The starting design is a 124-residue nanobody that sits against RNA 2',3'-cyclic phosphodiesterase from Halobacteria, mainly through its CDR2 and CDR3 loops. All structures and binding effects here are computed rather than measured, and may be mistaken.

Target: MPRLFVSVDLPERLTGAFADVQELLRGTESLRFTDPAQAHCTLKFLGDADESRVGDVVEALESAVDSAAVDPFESEVGGLGVFPSTDYISVVWVGIRERYGADELTRLAEAVERETVNRGFDEADHTFTPHFTLARMDDARGKREVLDYLDEDPTVGRFEVDEIRLTESTLTEEGPEYETRARVSL

Starting design: QVKLEESGGGSVQTGGSLRLTCAASGRTFILYIMGWFRQAPGKEREFVSGIFRSGDPLGYADSVKGRFTISRDNAKNTVDLQMNSLKPEDTAIYYCAARDIDGPDDGIYGFHYWGQGTQVTVSS

In silico complex, binder last:
Amino acid sequence: MPRLFVSVDLPERLTGAFADVQELLRGTESLRFTDPAQAHCTLKFLGDADESRVGDVVEALESAVDSAAVDPFESEVGGLGVFPSTDYISVVWVGIRERYGADELTRLAEAVERETVNRGFDEADHTFTPHFTLARMDDARGKREVLDYLDEDPTVGRFEVDEIRLTESTLTEEGPEYETRARVSL
Amino acid sequence: QVKLEESGGGSVQTGGSLRLTCAASGRTFILYIMGWFRQAPGKEREFVSGIFRSGDPLGYADSVKGRFTISRDNAKNTVDLQMNSLKPEDTAIYYCAARDIDGPDDGIYGFHYWGQGTQVTVSS
Repeated sequence: MPRLFVSVDLPERLTGAFADVQELLRGTESLRFTDPAQAHCTLKFLGDADESRVGDVVEALESAVDSAAVDPFESEVGGLGVFPSTDYISVVWVGIRERYGADELTRLAEAVERETVNRGFDEADHTFTPHFTLARMDDARGKREVLDYLDEDPTVGRFEVDEIRLTESTLTEEGPEYETRARVSL
Repeated sequence: QVKLEESGGGSVQTGGSLRLTCAASGRTFILYIMGWFRQAPGKEREFVSGIFRSGDPLGYADSVKGRFTISRDNAKNTVDLQMNSLKPEDTAIYYCAARDIDGPDDGIYGFHYWGQGTQVTVSS
């Protein structure tokens, strides 16, 4: 069964700047850095789905884009955050600036949520926070250092969001592998 | 998919102890951050504790700090929750949960795989 999510992907031209932001954290021993070439903003995790449901998901995404009424928009990737919280850090991410694309991404994510739930997928259990994951933790050693970096306010760059994707992931011991299953233009 | 099965629930009096165990199968256990959640009647599911694949605790909810201890055994593919000094407000269904180490990163602390739950009842 494919493991599916809906995403906006970081364009190749920003992968160098993304890696530069990761370098702010490079001295922190417990961090496992993501591959900048695979960087993405997840709008909704769908989980394992029967292959026969892929068509239904694509139709849901088409309906979501139509109903969101969001034209292609500029986004600015910047600002550091953590998940789940500063009390329980397991992920370090870079966000989308509120005045530069975060609201538009949130409207897209809400429409994707509605249309996928209407077709029998599970409801999300959380409020949407637009982000690109920089690094993940495998132990607690780097928490203090990560907290110190949250005072930084780095910018990766700007890009136009003009599509959403249905992406399949495969977990391997060497890390995740991703495949685009569909693209839906805004 | 990972498959999660909880055990060790039951009834105890206030001040008692229980040890919950979650057995994982179906996928490589070391690929997961593990956690415990609970849901009391009429309330939302809440985070209790989590544990990195290293065995370091991710953290504990304030309501259980000092009383509960999470641990994992990567050789046996198990995660345990030792619950001491139990109180009536600890009464809930306790769920084992798993989060892939490579995402998704958000959600209820990023946990997307769930066991069936085990009932813990603490009487006064």

Numbering runs sequentially along each chain, not by an antibody scheme. In the binder's CDR2, Phe52 rests on target Ser90 and the stretch from Met137 to Ala140, while binder Arg53 pairs with target Asp138. In CDR3, Asp100, Asp102 and Asp105 form salt bridges with a basic patch of target Arg3, Arg32 and Arg136. Each step mutates the binder and is judged against the best design so far, and only improvements are carried forward.

Step 1. Do Asp56 to Glu, Ile101 to Leu and Gly107 to Asn make this binder stickier to the target?

Prediction: No, far less sticky. Leu101 adds packing against target Arg32 and Asn107 reaches target His126. However, Glu56 loses the hydrogen bond to target Ala140 while staying near the like-charged Asp139, and binder Ser54 loses its bond to target Asp138. The CDR2 losses may outweigh the new packing.

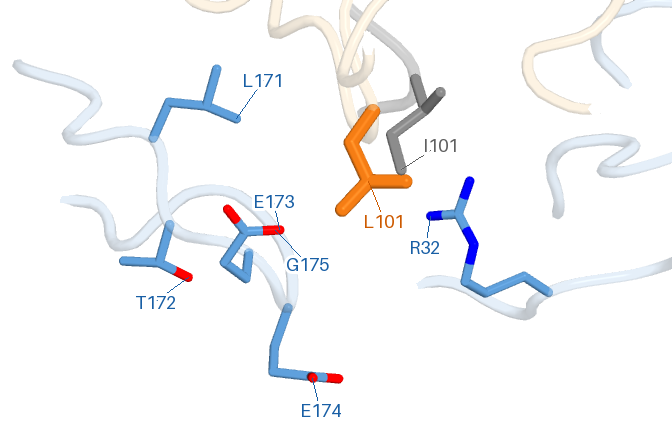
Ile101 to Leu near target Arg32 and Leu171, with the old side chain gray, the new one orange and target residues blue. Here and below, any dashes link polar atoms that lie close in one sampled model; the text goes by what most predictions agree on, which may be fewer bonds.

Step 2. Do Phe52 to His, Asp102 to Ser, Gly107 to His and Phe111 to Tyr compromise recognition of the target?

Prediction: Yes, severely. The variant has no reliable pose, so its contacts are unknown. Phe52 supplied broad packing and Asp102 paired with target Arg32 and Arg136, whereas the other two positions contributed little contact. Changing both anchors together may be too much.

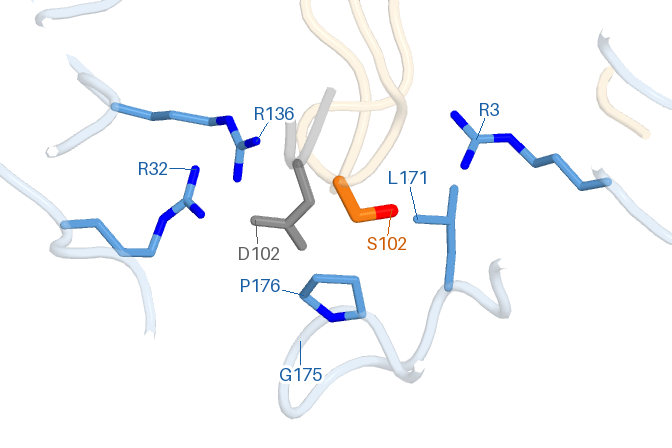
Asp102 to Ser, laid onto the earlier pose, near target Arg32 and Arg136.

Step 3. Would Asp100 to Glu, Ile101 to Glu, Asp105 to Ile and Tyr109 to Phe tighten or loosen the grip on the target?

Prediction: Loosen it. Glu100 keeps the salt bridge to target Arg3, Ile105 trades the one to target Arg136 for more packing, and Phe109 leaves target Tyr88. Glu101 pairs with target Arg32 but sits near the acidic Asp138, which loses its bridge to binder Arg53. Crowded negative charge is one possible cause.

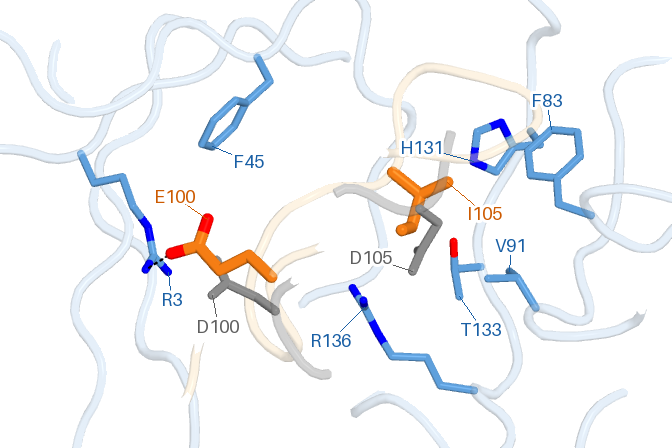
Asp105 to Ile and Asp100 to Glu, with target Arg3, Phe83, Val91 and Arg136.

Step 4. How do Gly103 to Ala, Pro104 to Ile, Asp105 to Tyr and Gly107 to Ser alter the interaction with the target?

Prediction: It is greatly diminished, and no dependable pose emerges. Previously, Pro104 lay against target Phe45 and Asp105 bonded to target Thr133 and Arg136. Removing a rigid proline while adding a bulky tyrosine could distort the loop.

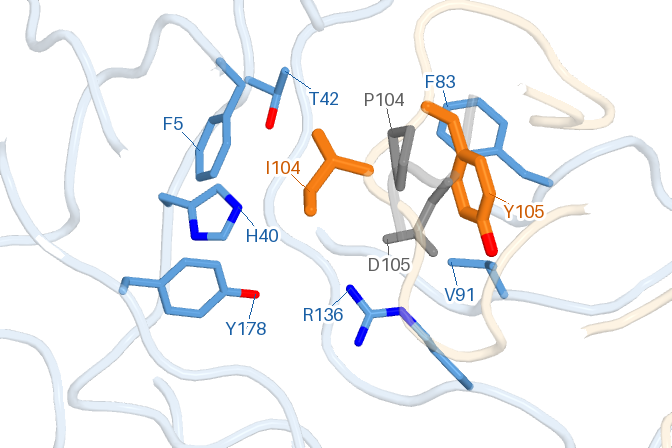
Asp105 to Tyr and Pro104 to Ile, overlaid on the earlier pose, near target Phe5, Phe83 and Arg136.

Step 5. If the best design so far acquires Arg99 to Tyr, Asp102 to Phe and Ile108 to Asn, which way does binding move?

Prediction: Sharply downward. Tyr99 bonds to target Arg136 instead of Ser90, and Asn108 shifts from target Asp125 to His126. Phe102 gains packing on target Leu171 but gives up the salt bridges to Arg32 and Arg136, a loss this combination may fail to repay.

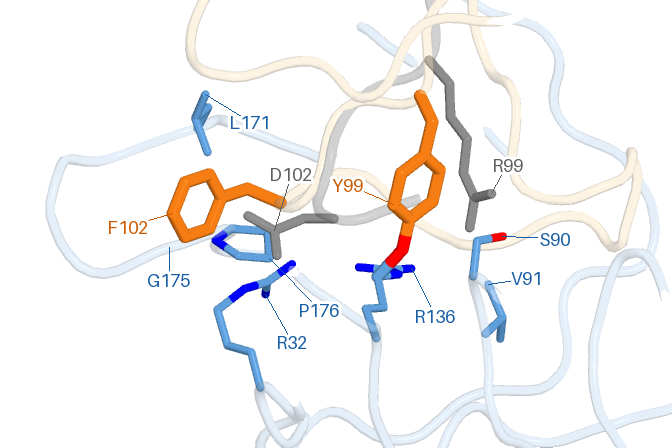
Asp102 to Phe and Arg99 to Tyr, with target Arg32, Arg136 and Leu171.

Step 6. Do Leu31 to Phe, Arg53 to His and Gly107 to Ala make the binder stickier?

Prediction: No, much less sticky. Phe31 reaches target Leu171 and Ala107 meets target His126, but binder Asp100 and Asp106 stop packing on those same residues. His53, usually uncharged, touches target Asp138 without arginine's salt bridge, which plausibly adds to the cost.

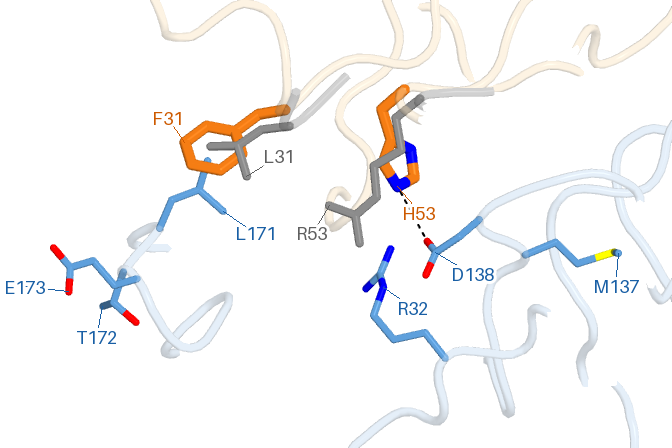
Arg53 to His and Leu31 to Phe, with target Asp138 and Leu171.

Step 7. Do Leu58 to Ile and Ile108 to Phe compromise recognition?

Prediction: Yes, badly. Ile58 still lies against target Tyr88, and Phe108 keeps target Asp125 while adding His126, so the local contacts do not explain the drop. Elsewhere, CDR3 loses backbone hydrogen bonds to target Arg3 and Arg136, suggesting a shifted loop.

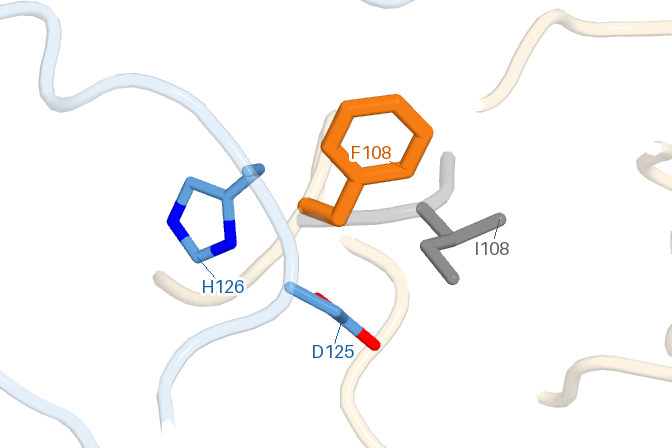
Ile108 to Phe beside target Asp125 and His126.

Step 8. Would Tyr109 to Phe and Gly110 to Asp tighten or loosen the grip?

Prediction: Tighten it. Phe109 covers target Pro84 and Tyr88 as tyrosine did, so the hydroxyl appears dispensable. Asp110 only grazes target Phe83, where glycine had no steady contact. These small changes leave the gain largely unexplained. Both mutations are carried forward.

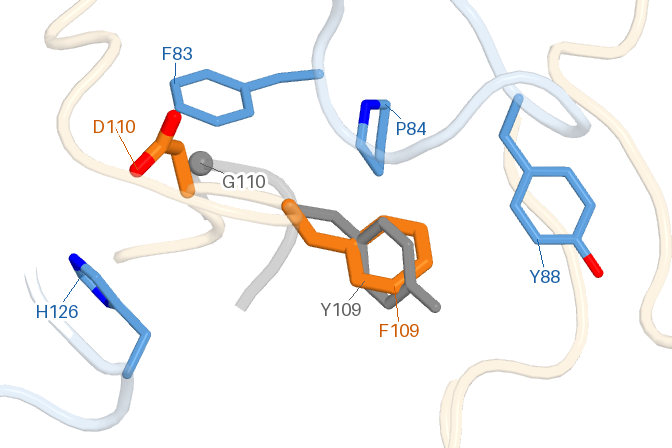
Tyr109 to Phe and Gly110 to Asp, with target Phe83, Pro84 and Tyr88.

Step 9. What do Phe52 to Gly, Arg53 to Asn and Ile101 to Gly do to the interaction?

Prediction: They diminish it greatly, and the binder cannot be placed with confidence. The ring that covered target Met137 to Ala140 is gone, as is the charge that paired with target Asp138. The new glycines may also make both loops floppier.

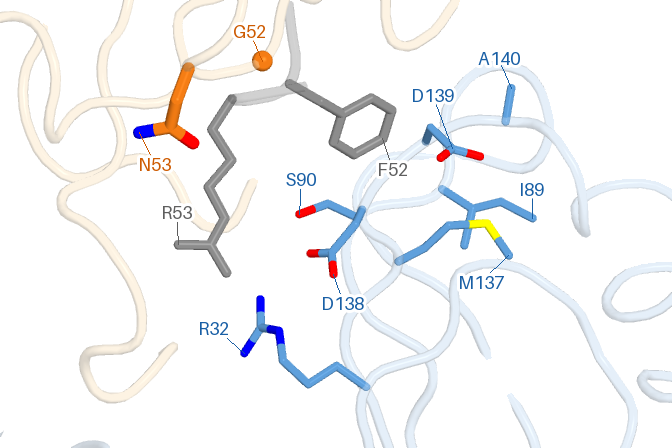
Phe52 to Gly and Arg53 to Asn, with target Met137, Asp138 and Ala140.

Step 10. Suppose the best design so far acquires Asp100 to Glu, Gly103 to Ala and Ile108 to Pro. Where does binding go?

Prediction: Upward, most likely. Glu100 retains the salt bridge to target Arg3, while the backbone at 103 switches its hydrogen bond from target Arg3 to Arg136. Pro108 extends packing from target Pro84 to Phe83 and His126, and its ring may steady the loop. All three are kept, though none can be credited alone.

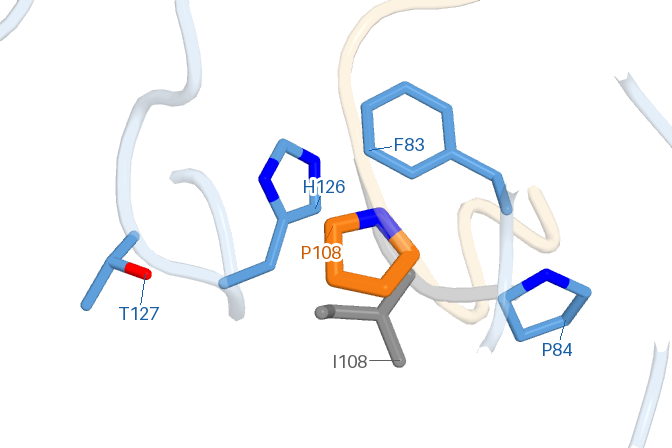
Ile108 to Pro beside target Phe83, Pro84 and His126.

Step 11. Do Arg99 to Glu, Asp102 to Phe, Asp105 to Ile and Asp106 to Ser make the binder stickier?

Prediction: Yes, stickier. Phe102 and Ile105 exchange salt bridges for packing, the first on target Arg32, Leu171 and Pro176, the second on target Phe83 and Val91. Glu99, replacing an arginine with no steady contact, takes over the pairing with target Arg136. Ser106 keeps a hydrogen bond to target His126 and adds a backbone bond with Thr129.

Phe102 and Ile105 each appeared in a losing step, so they may work better with another acid serving Arg136. All four mutations are carried forward.

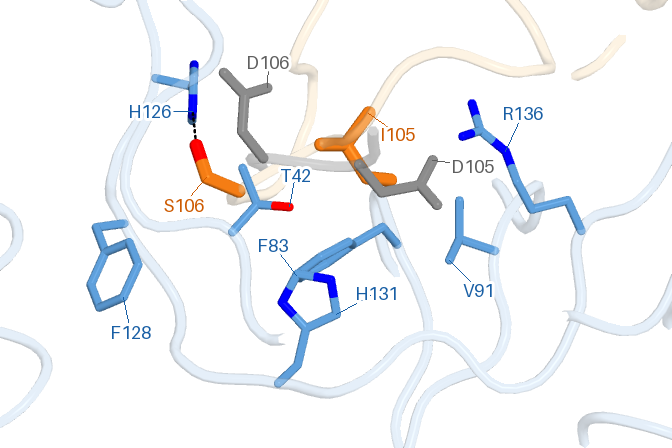
Asp106 to Ser and Asp105 to Ile, with target Phe83, Val91, His126 and Phe128.

Step 12. Do Asp56 to Glu and Leu58 to Glu compromise recognition?

Prediction: Yes, recognition suffers. Glu56 preserves the aspartate's contacts, but Glu58 holds only target Tyr88 and loses Ile89, a nonpolar spot that probably suits leucine better. As in step 1, binder Ser54 loses its bond to target Asp138.

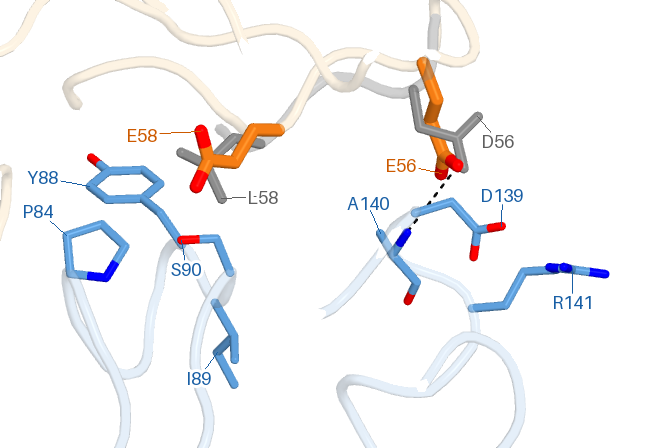
Leu58 to Glu and Asp56 to Glu, with target Tyr88, Ile89 and Asp139.

Step 13. Would Phe52 to His, Glu100 to Asp and Gly107 to Tyr tighten or loosen the grip?

Prediction: Loosen it considerably. His52 gains a hydrogen bond to the backbone of target Met137 but no longer covers Ser90 or Ala140. Asp100 still pairs with target Arg3, and Tyr107 leans on target His126. Reduced packing at 52 or lost glycine flexibility could be responsible.

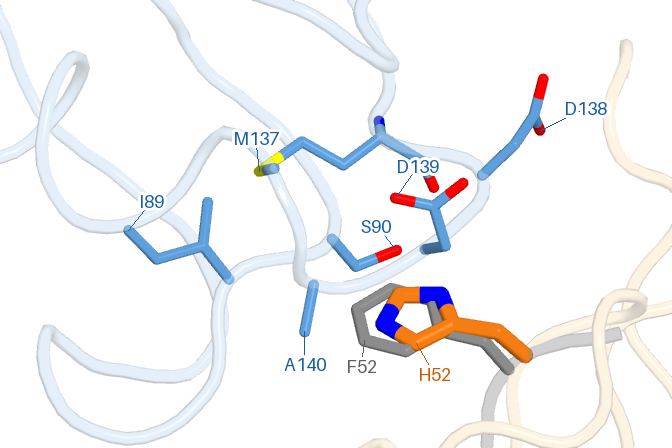
Phe52 to His among target Ser90, Met137 and Ala140.

Step 14. How do Glu99 to Lys and Phe109 to Lys alter the interaction?

Prediction: It is greatly diminished, with no trustworthy pose. Lys99 puts a positive charge where glutamate paired with target Arg136, and Lys109 removes the ring that lay on target Pro84 and Tyr88. Repulsion and lost packing are both plausible causes.

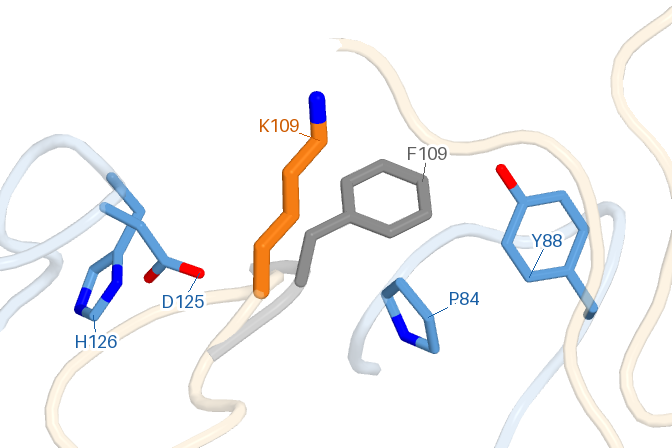
Phe109 to Lys near target Pro84 and Tyr88.

Step 15. If the best design so far acquires Arg27 to Lys, Leu58 to Val, Ala103 to Asn and Asp110 to Leu, which way does binding move?

Prediction: Steeply downward, and the pose is too uncertain to read. Leucine cannot reproduce the side-chain hydrogen bond that Asp110 now makes to target His126, and valine may fall short of target Tyr88 and Ile89. Asn103 also brings a polar group to a position that faced target Phe45.

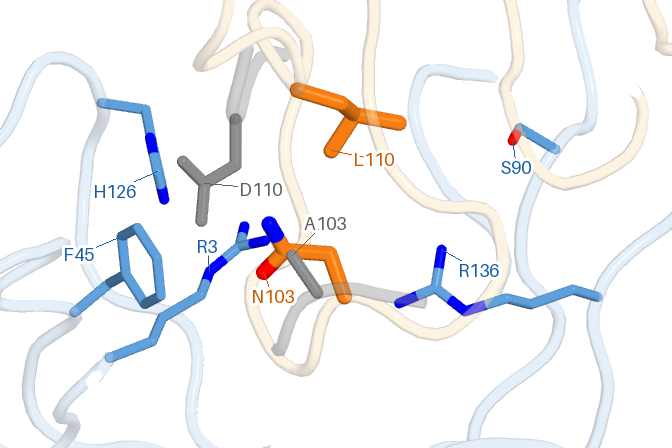
Ala103 to Asn and Asp110 to Leu, with target Phe45, His126 and Arg136.

Step 16. Do Ile33 to Arg and Ala103 to Leu make the binder stickier?

Prediction: No, about equally sticky. Arg33 hydrogen-bonds to target Ser90 and Met137, which isoleucine scarcely reached, and Leu103 adds target Arg3 to the packing on Phe45. Binder Glu100 loses its backbone bond to target Arg136, so gains and costs may cancel. Neither mutation is kept.

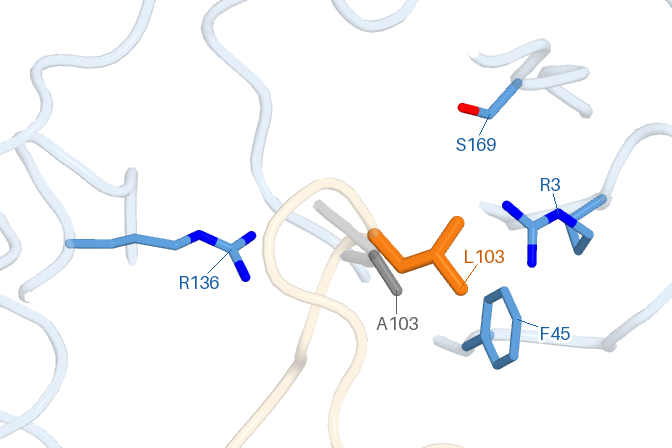
Ala103 to Leu beside target Arg3, Phe45 and Arg136.

Step 17. Do Arg27 to Lys, Ser54 to Thr, Phe102 to Ile and Gly107 to Ser compromise recognition?

Prediction: Yes, severely. Lys27 no longer sits near target Arg3, Thr54 keeps the bond to target Asp138, and Ser107 gains one to target His126. However, Ile102 holds only target Leu171, losing Arg32 and Pro176, and binder Ile101 also lets go of Arg32. A broad ring may span this surface better.

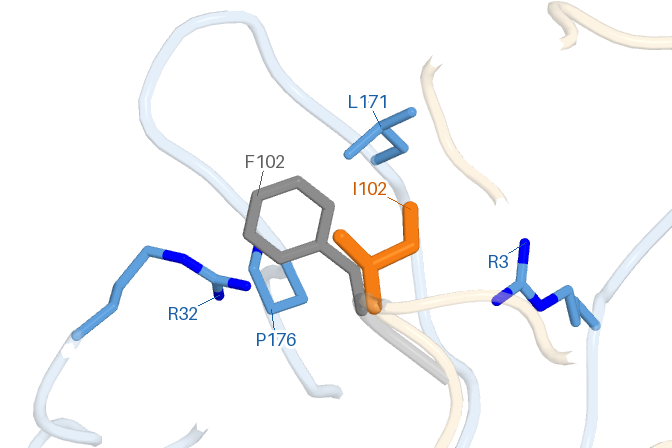
Phe102 to Ile among target Arg32, Leu171 and Pro176.

Step 18. Would Arg53 to Asn, Gly59 to Ile and Ala103 to Met tighten or loosen the grip?

Prediction: Loosen it greatly. Ile59 gains packing on target Tyr88, and Met103 on target Arg3 and Ser169. Yet Asn53 forfeits the salt bridge to target Asp138, and binder Phe52 slips off target Met137 and Ala140. Since a larger residue at 103 was tolerated in step 16, CDR2 is the likelier source of the loss.

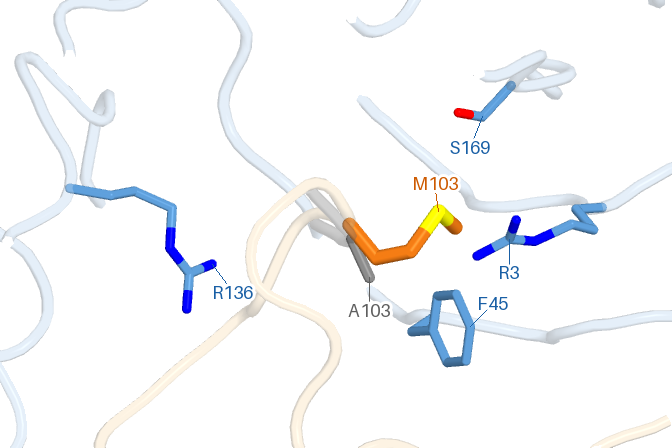
Ala103 to Met beside target Arg3, Phe45 and Ser169.

The best design overall comes from step 11 and is predicted to bind far better than the start, with a confidently modelled interface. It combines the mutations of steps 8, 10 and 11, all in CDR3.

Final design: QVKLEESGGGSVQTGGSLRLTCAASGRTFILYIMGWFRQAPGKEREFVSGIFRSGDPLGYADSVKGRFTISRDNAKNTVDLQMNSLKPEDTAIYYCAAEEIFAPISGPFDFHYWGQGTQVTVSS

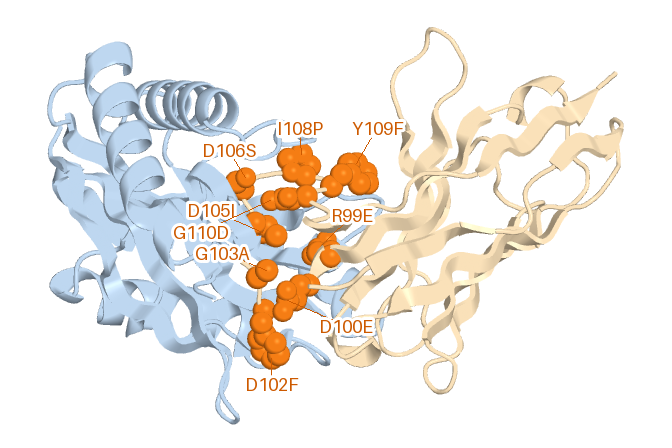
The final complex, with the target pale blue, the binder pale orange and side chains that differ from the start as orange spheres.

For this target, the predictions favor a CDR3 that combines well-placed acids with nonpolar packing. Glu99 and Glu100 pair with target Arg136 and Arg3, Phe102 spans target Arg32, Leu171 and Pro176, and Ala103 and Pro104 lie on target Phe45. Binder Ile105, Pro108 and Phe109 cover the target patch of Phe83, Pro84, Tyr88 and Val91, while the small polar Ser106 and Asp110 bond to target His126. In CDR2, they favor what was already there: aromatic Phe52, positive Arg53 facing target Asp138, short hydrogen-bonding residues at 54 and 56, and nonpolar Leu58.

The predictions disfavor disturbing those CDR2 anchors, placing lysines at binder positions 99 and 109, and replacing binder Gly107, even when the replacement adds contact. Because every step changes several residues, these preferences apply most safely to combinations.